Nanobody substitutions against thioredoxin TrxA

The target is thioredoxin TrxA from Jimgerdemannia flammicorona: MASLATARAGWLAARSNAVIGYDKSFTFPKPTTKQLNMPLQRPVNLDEFNELINGDKLVVVDFFATWCGPCQVISPKFEGFSNEEDYSNVIFVKIDVDEVQDVSEAMNIRAMPTFLAFRNGQRLGEVVGANVAKLQDLIKSNL

The starting binder is a nanobody, numbered sequentially along its chain: EVQLVESGGGVVQPGGSLRLSCVASRIKVKKSSNAWYRQTPGNQRDWLATIWRGGFQMYADSVKGRFTVSRDNAKNTVYLQMNSLRPEDTALYYCRDSPTGYWGQGTLVTVSS

Predicted starting complex, target first:
């Protein structure tokens, strides 16, 4: 768990939950290429979660806890993937298992971090533990 | 308490179009996620589309390409534009505020020749 003092950089990384407001449409107004990055999503209950995973886009979910050290280590990588142009059509979701218990219970989450991938309501794969290479493989193999 | 009032339902021929409206009270649609569902007799409500905080949209496969969800933040209203309507689209259509779980009363759409 990031503390204020110890994790000045990590606290900044943990505080980059607030960076959701940074959703990098760097480009407002987009003019641009119309490449739009999906914002990092933080559904608040099972209804919002189900609406996300039942759509036609790849959804990759990070189940974490604030007291989970390995979760804090991998979180910046997960958030970094959410900003990559190659993954601009992927929906990245974070679920705090203590705050959104209906989702973590419904998904039978038993260890943190756990990453799940979905499309069209189908569970496409799982990574248990803070393994960046396996997480990246989960994303790439389901694009 | 959140209130959602749907309107715009009616009778339309196959291939036709309708736009449904959902006027919200006690929430700001800009800061919420709002969904459209539909229900036929004897069945559970089926999710159709959601518009998220920030304007990002998701659709069920069954309506993608034919239906469009949108909103007007100034009017605090969410819309469902339905094109290329088919008889199987006949249903009671509901607006939902997904974070709070509140439903509207529904508006009936009938697609018949």
């Amino acid at each position: 768990m990031a503390s204020l003092a110890t994790a000045r950089a990590g606290w900044l990384a943990a505080r980059s939950n607030a960076v959701i407001g940074y959703d990098k449409s760097f480009t407002f107004p987009k003019p641009t290429t119309k490449q739009l990055n999906m914002p990092l999503q933080r559904p608040v209950n099972l209804d919002e979660f189900n609406e996300l995973i039942n759509g036609d886009k790849l959804v990759v979910v990070d189940f974490f806890a604030t007291w989970c050290g390995p979760c804090q280590v991998i979180s910046p990588k997960f958030e970094g993937f959410s900003n990559e142009e190659d993954y601009s059509n992927v929906i990245f979701v974070k679920i705090d298992v203590d705050e959104v218990q209906d989702v973590s219970e419904a998904m039978n989450i038993r260890a943190m971090p756990t990453f799940l991938a979905f499309r069209n309501g189908q569970r496409l794969g799982e990574v248990v533990g803070a393994n960046v290479a396996k997480l990246q493989d989960l994303i790439k193999s389901n694009l | 308490e959140v209130q959602l009032v749907e309107s715009g339902g009616g009778v339309v021929q196959p291939g036709g179009s309708l736009r449904l409206s959902c006027v919200a009270s006690r929430i700001k649609v800009k800061k919420s996620s709002n969904a459209w569902y539909r229900q036929t007799p004897g069945n559970q409500r089926d999710w159709l589309a959601t518009i998220w905080r920030g304007g990002f949209q998701m659709y069920a496969d069954s309506v993608k390409g034919r239906f469009t969800v949108s909103r007007d933040n100034a009017k605090n209203t969410v819309y469902l534009q339905m094109n290329s309507l088919r008889p199987e689209d006949t249903a009671l259509y509901y607006c939902r505020d997904s974070p709070t779980g509140y439903w509207g009363q529904g508006t009936l759409v009938t697609v018949s020749s």

All structures and outcomes here are a model's predictions, plausible but untested by experiment.

Q: Step 1 makes V29->L in CDR1, W52->F in CDR2 and P99->K in CDR3. V29 has no stable contact, W52 rests on target E48 and L52, and P99 touches target E48 while its backbone hydrogen-bonds to N45. How does this compare with the starting template?

A: The calculation disfavors it. F52 lies against target E51 and L52, K99 keeps only the backbone bond, and L29 makes no lasting contact. Both interface positions lose touch with E48, a possible cost, but no single substitution can be blamed.

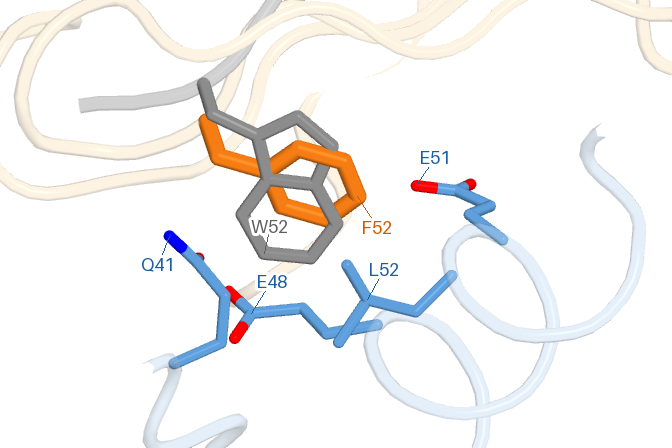
W52->F near target E48, E51 and L52, with the old side chain gray, the new one orange and target residues blue. Only one of the repeated predictions is pictured each time, with dashes for its possible hydrogen bonds; the text counts only contacts that most of the models share.

Q: Step 2 tries R96->M in CDR3, where the arginine forms a salt bridge with target D47. What follows?

A: Binding is far less likely, by the model, which finds no reliable placement for the nanobody. Methionine is long but uncharged, so the charge pair with this helical aspartate is probably an anchor.

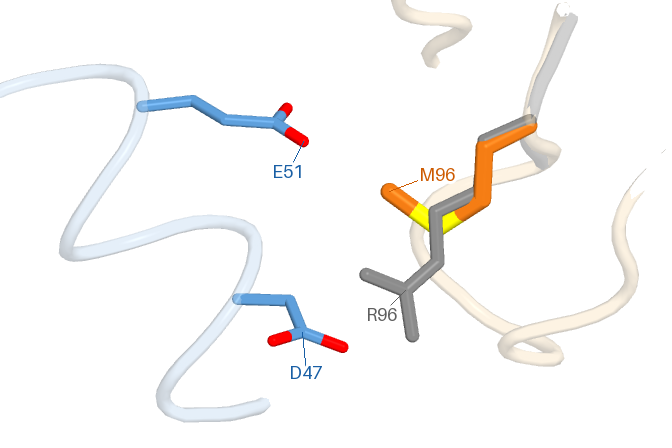
R96->M, overlaid on the template's pose, near target D47 and E51.

Q: Step 3 makes F56->M in CDR2. The ring sits among target M38, Q41, L52 and I91. How does a flexible chain fare?

A: It is favored by the calculation, and M56 enters the template. It touches target Q41 and I91, fewer partners than before, so contacts alone do not explain the gain. Methionine may adapt more easily to this largely nonpolar patch.

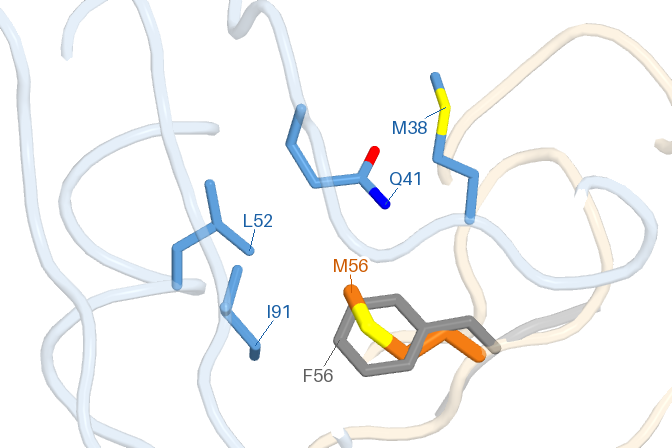
F56->M with target M38, Q41, L52 and I91.

Q: Step 4 is S33->G in CDR1, where serine hydrogen-bonds to target E48. What is the effect?

A: The calculation strongly disfavors it and yields no dependable complex. Glycine removes the hydroxyl and loosens the backbone, and either could matter.

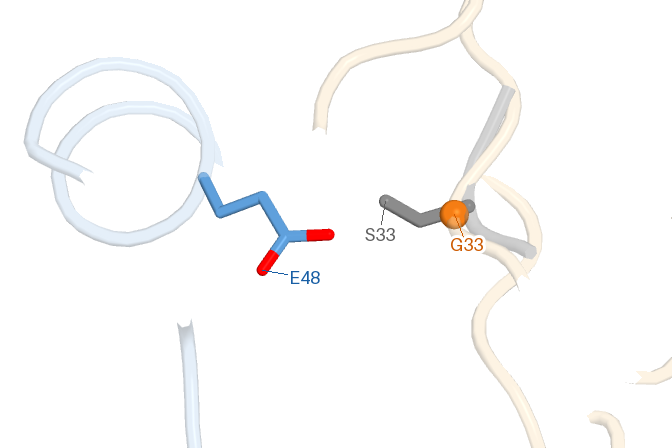
S33->G beside target E48.

Q: Step 5 tries M58->R in CDR2, replacing a side chain that leans on target L52. What does the model make of it?

A: This variant is much less likely to bind, by the model, and its position on the target is uncertain. Target K57 is nearby, so a long positive side chain may meet repulsion or crowding.

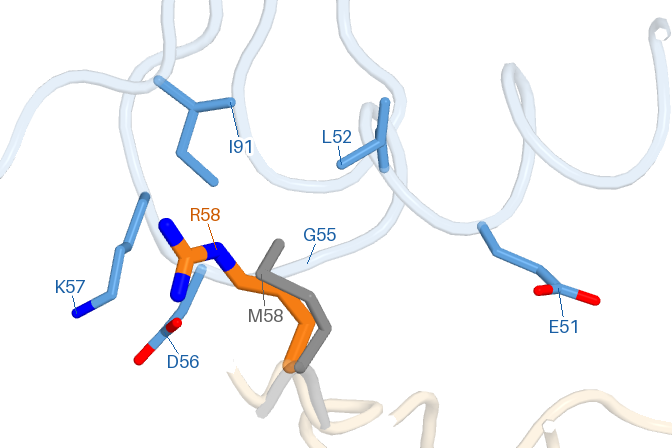
M58->R, overlaid on the template's pose, near target L52, D56 and K57.

Q: Step 6 pairs W52->H with M58->N. In the template, W52 covers target P43, E48 and L52, and M58 touches target L52. What do smaller, more polar residues do?

A: The pair is favored by the calculation, and both join the template. H52 rests on target E51 and L52, and N58 hydrogen-bonds to their backbone, although binder S33 loses its hydrogen bond to target E48. A short amide suits exposed backbone at a helix end, which may explain the gain, but the credit cannot be divided.

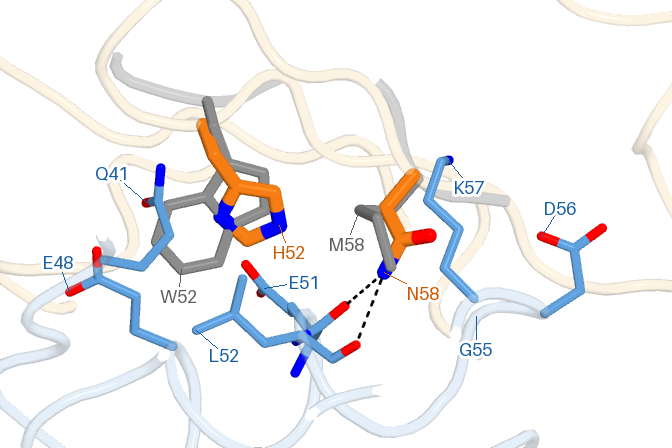
W52->H and M58->N around target E48, E51 and L52.

Q: Step 7 combines H52->F with P99->R and T100->N in CDR3. H52 touches target E51 and L52, P99 bonds to target N45 through its backbone, and T100 has no steady partner. What results?

A: By the model, binding becomes more likely, and all three are carried forward. F52 keeps the same neighbors and N100 remains free. R99 retains the backbone bond, lies along target V44 and E48, forms a salt bridge with E48 and hydrogen-bonds to the backbone of R42. Binder S33 regains its bond to target E48, while binder R53 gives up its links to target Q41, R42 and E48. The reach of R99 is a plausible reason, though it is not tested alone.

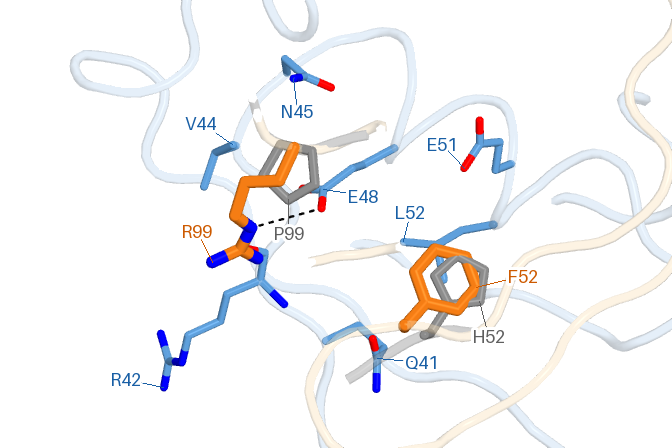
P99->R and H52->F with target R42, V44, N45, E48, E51 and L52.

Q: Step 8 makes N58->R, where asparagine bonds to the backbone of target E51 and L52. How does arginine do in this template?

A: It is heavily disfavored by the calculation. R58 lies against target K57 and I91, the backbone bonds disappear, and framework residues Y37 and W47 lose some packing. As in step 5, length and positive charge seem ill suited beside the target's lysine.

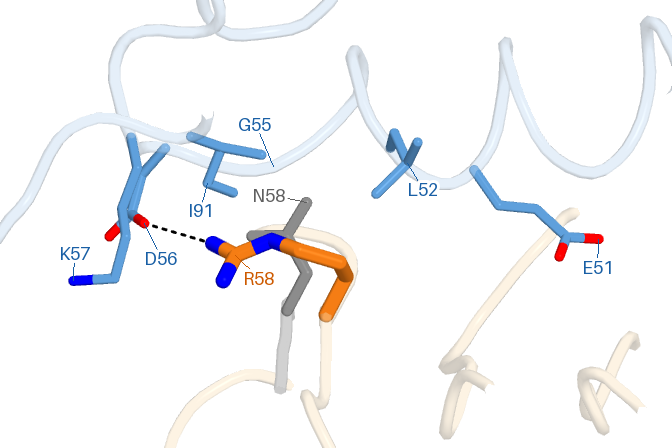
N58->R among target E51, L52, K57 and I91.

Q: Step 9 makes R53->W in CDR2, with S98->V and R99->K in CDR3. R53 only grazes target Q41, S98 hydrogen-bonds to target N45 and E51, and R99 engages target R42, V44, N45 and E48. What is predicted?

A: The model rates binding far less likely and cannot settle on a complex. Valine lacks serine's hydroxyl, lysine offers fewer hydrogen bonds than arginine, and tryptophan adds bulk. Any of these might be responsible.

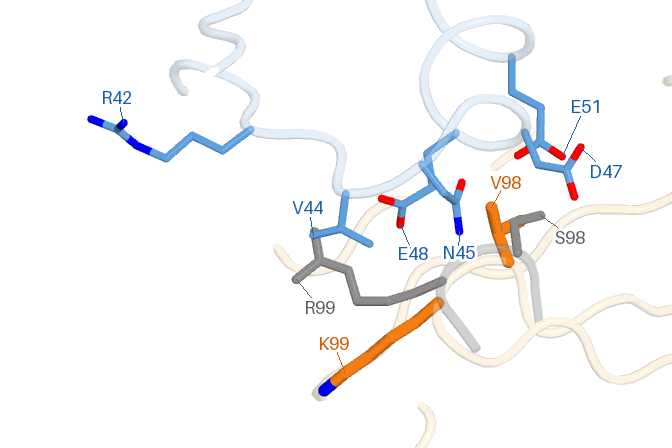
R99->K and S98->V, overlaid on the template's pose, near target R42, N45, E48 and E51.

Q: Step 10 tries M56->Q. Methionine now nestles against target M38, Q41 and I91. How does a polar chain of similar length compare?

A: The calculation disfavors it. Q56 touches target M38 and P39 but leaves Q41 and I91, and binder R99 loses its bond to target R42. An amide is probably a poorer match for this greasy patch.

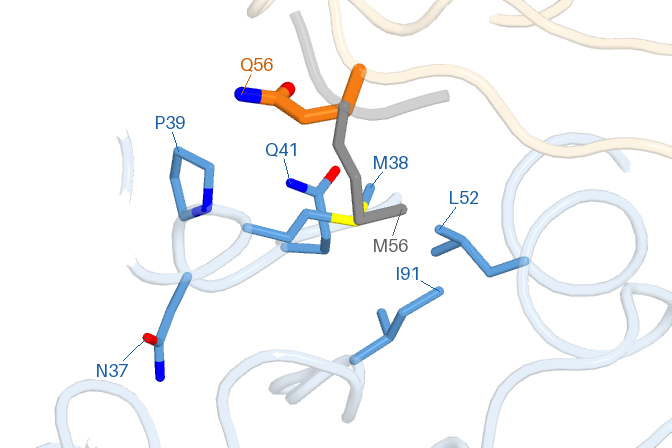
M56->Q with target M38, P39, Q41 and I91.

Q: Step 11 joins Q57->T in CDR2 with R99->D. Q57 has no stable contact, while R99 has its salt bridge to target E48 and contacts with R42, V44 and N45. What happens?

A: The design is less likely to bind, by the model. T57 stays unengaged. D99 keeps target V44 and N45 but brings negative charge near E48, the probable cost. Binder R53 resumes its bonds to target R42 and E48, perhaps softening the loss.

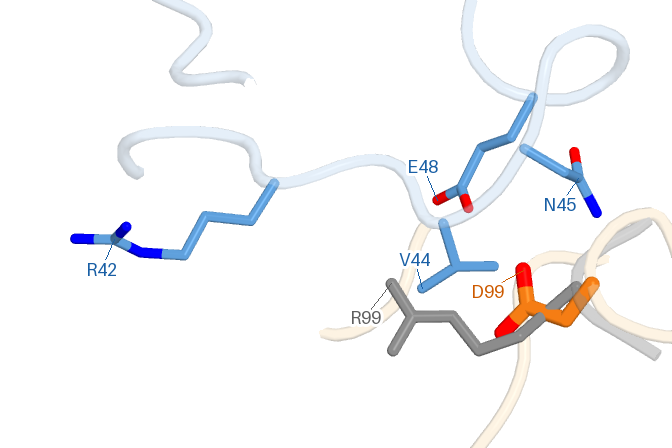
R99->D with target R42, V44, N45 and E48.

Q: Step 12 makes F52->M, N58->Q and Y59->N in CDR2. F52 rests on target E51 and L52, N58 bonds to their backbone, and Y59 brushes target G55 and D56. Where does this lead?

A: The combination is disfavored by the calculation. M52 touches target E48 and L52, and N59 remains peripheral. Q58 contacts target L52 and I91, bonding to the backbone of L52 but not E51. The longer amide may fit less well, though the lost ring could also count.

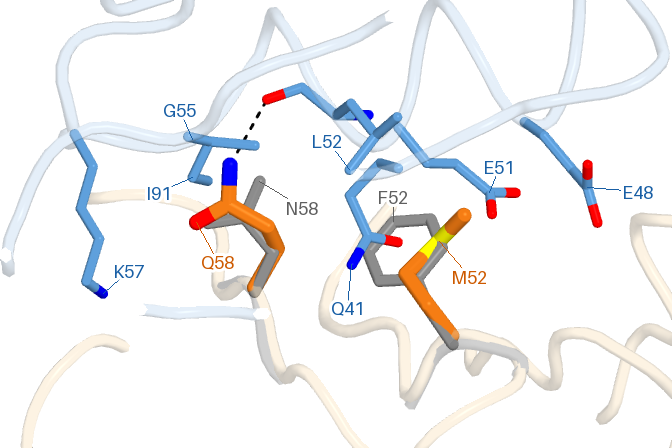
N58->Q and F52->M near target E48, E51, L52 and I91.

Q: Step 13 combines S33->G, R53->Y and S98->P. S33 hydrogen-bonds to target E48, R53 skims target Q41, and S98 bonds to target N45 and E51. What is the verdict?

A: By the model, binding is much less likely. G33 loses contact, Y53 still skims Q41, and P98 keeps the backbone bond to N45 but merely touches E51. Removing both hydroxyls from the target's glutamates is the likely cause, consistent with step 4.

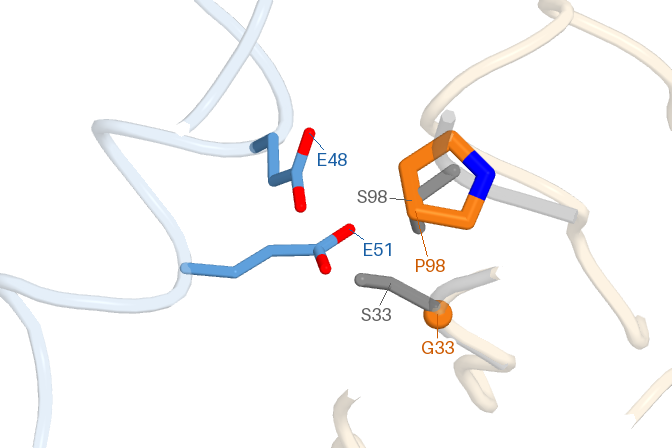
S98->P and S33->G beside target E48 and E51.

Q: Step 14 makes F52->Q, N58->D and R99->T. F52 and N58 both meet target E51 and L52, and R99 spans target R42, V44, N45 and E48. How does the design respond?

A: The calculation strongly disfavors it, giving no trustworthy arrangement. Threonine cannot form the salt bridge, aspartate cannot donate asparagine's side-chain hydrogen bonds, and glutamine lacks the ring. Their separate effects are unknown.

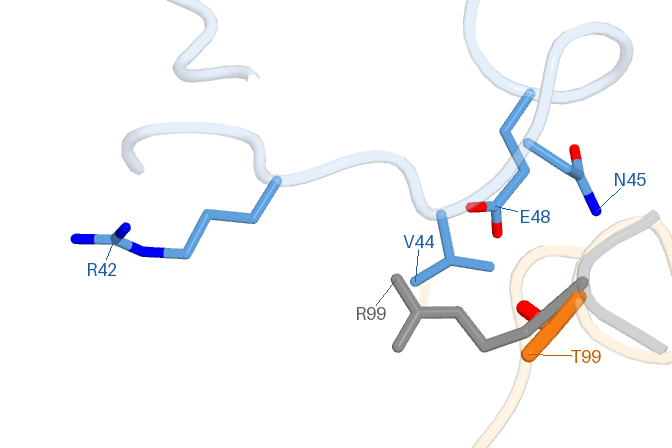
R99->T, overlaid on the template's pose, near target R42, V44, N45 and E48.

Q: Step 15 makes F52->G alone, removing the ring that lies on target E51 and L52. What changes?

A: Binding is less likely, by the model. G52 has no steady contact, while binder M56 reaches target L52 and binder Q57 makes a backbone bond to target K57. These neighbors may partly offset the missing ring.

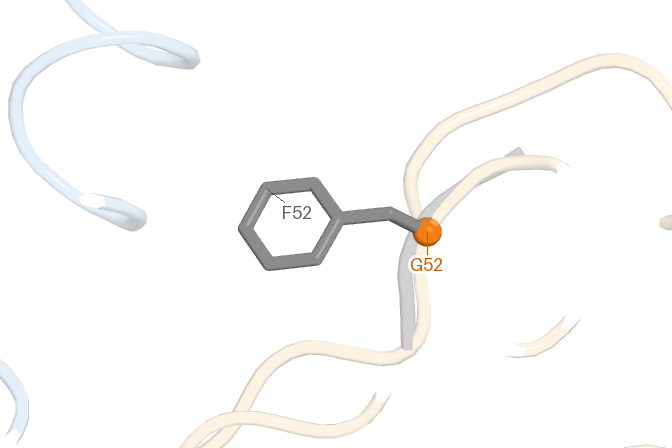
F52->G, with the old binder overlaid on the new pose and no target residue near enough to draw.

Q: Step 16 tries F52->S at the same contact with target E51 and L52. How does a small hydroxyl fare?

A: The calculation disfavors it. S52 only brushes target Q41 and seems too short to cover the helix.

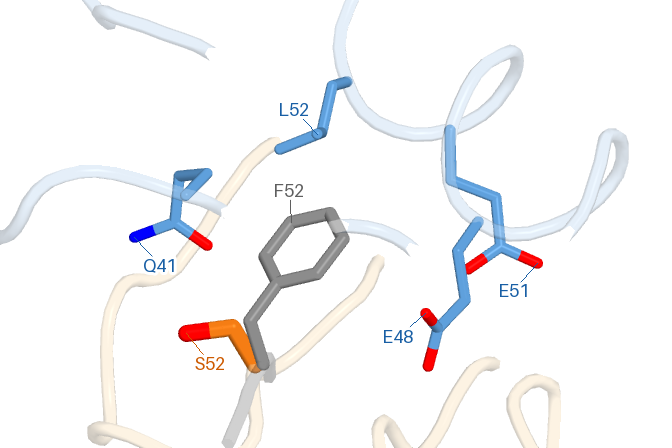
F52->S near target Q41, E48, E51 and L52.

Q: Step 17 makes F52->I, setting a branched hydrophobe in place of the ring on target E51 and L52. What comes of it?

A: The model finds it far less likely to bind. The nanobody shifts, with I52 meeting target M38, Q41 and L52 but not E51. Since glycine and serine cost less, lost contact is not the whole explanation; the branched shape may force a poorer fit.

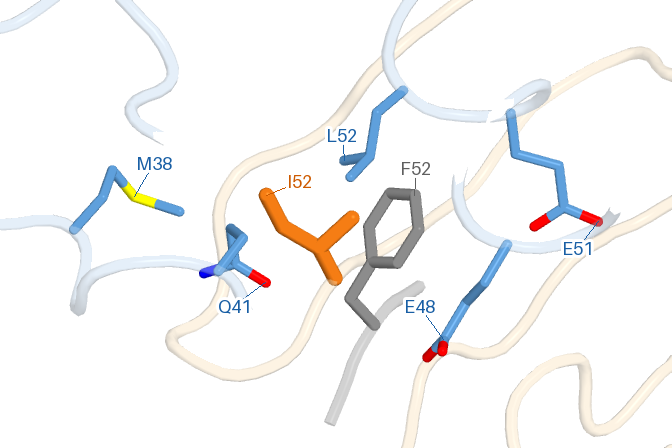
F52->I with target M38, Q41, E51 and L52.

The best design is the template from step 7, carrying W52->F, F56->M, M58->N, P99->R and T100->N. The calculation favors it strongly over the start and is confident in its interface.

Its sequence is: EVQLVESGGGVVQPGGSLRLSCVASRIKVKKSSNAWYRQTPGNQRDWLATIFRGGMQNYADSVKGRFTVSRDNAKNTVYLQMNSLRPEDTALYYCRDSRNGYWGQGTLVTVSS

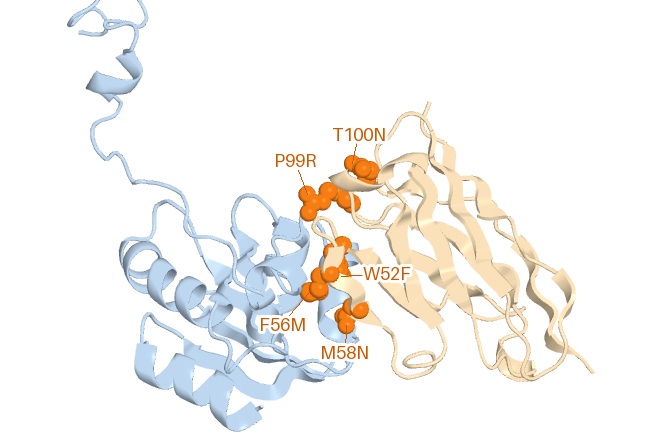
The final complex, with the target pale blue, the binder pale orange and side chains that differ from the start as orange spheres.

The predictions favor a binder that meets the target's acidic helix with positive charges and hydroxyls. R96 pairs with target D47, R99 and S33 with target E48, and Y37, T50 and S98 hydrogen-bond to target E51, while the CDR3 backbone holds target N45. Framework W47 and K64, never varied, contact target E51, N54, G55 and D56.

Around target L52, the model prefers a flat ring at binder position 52 and a short amide at 58, with a flexible nonpolar chain at 56 against target M38, Q41 and I91. The predictions argue against removing the charge at 96 or the hydroxyl at 33, against arginine at 58 or glutamine at 56, and against tiny or branched residues at 52. Less certainly, since those substitutions come in groups, they also discourage an acid at 99 and loss of the serine at 98.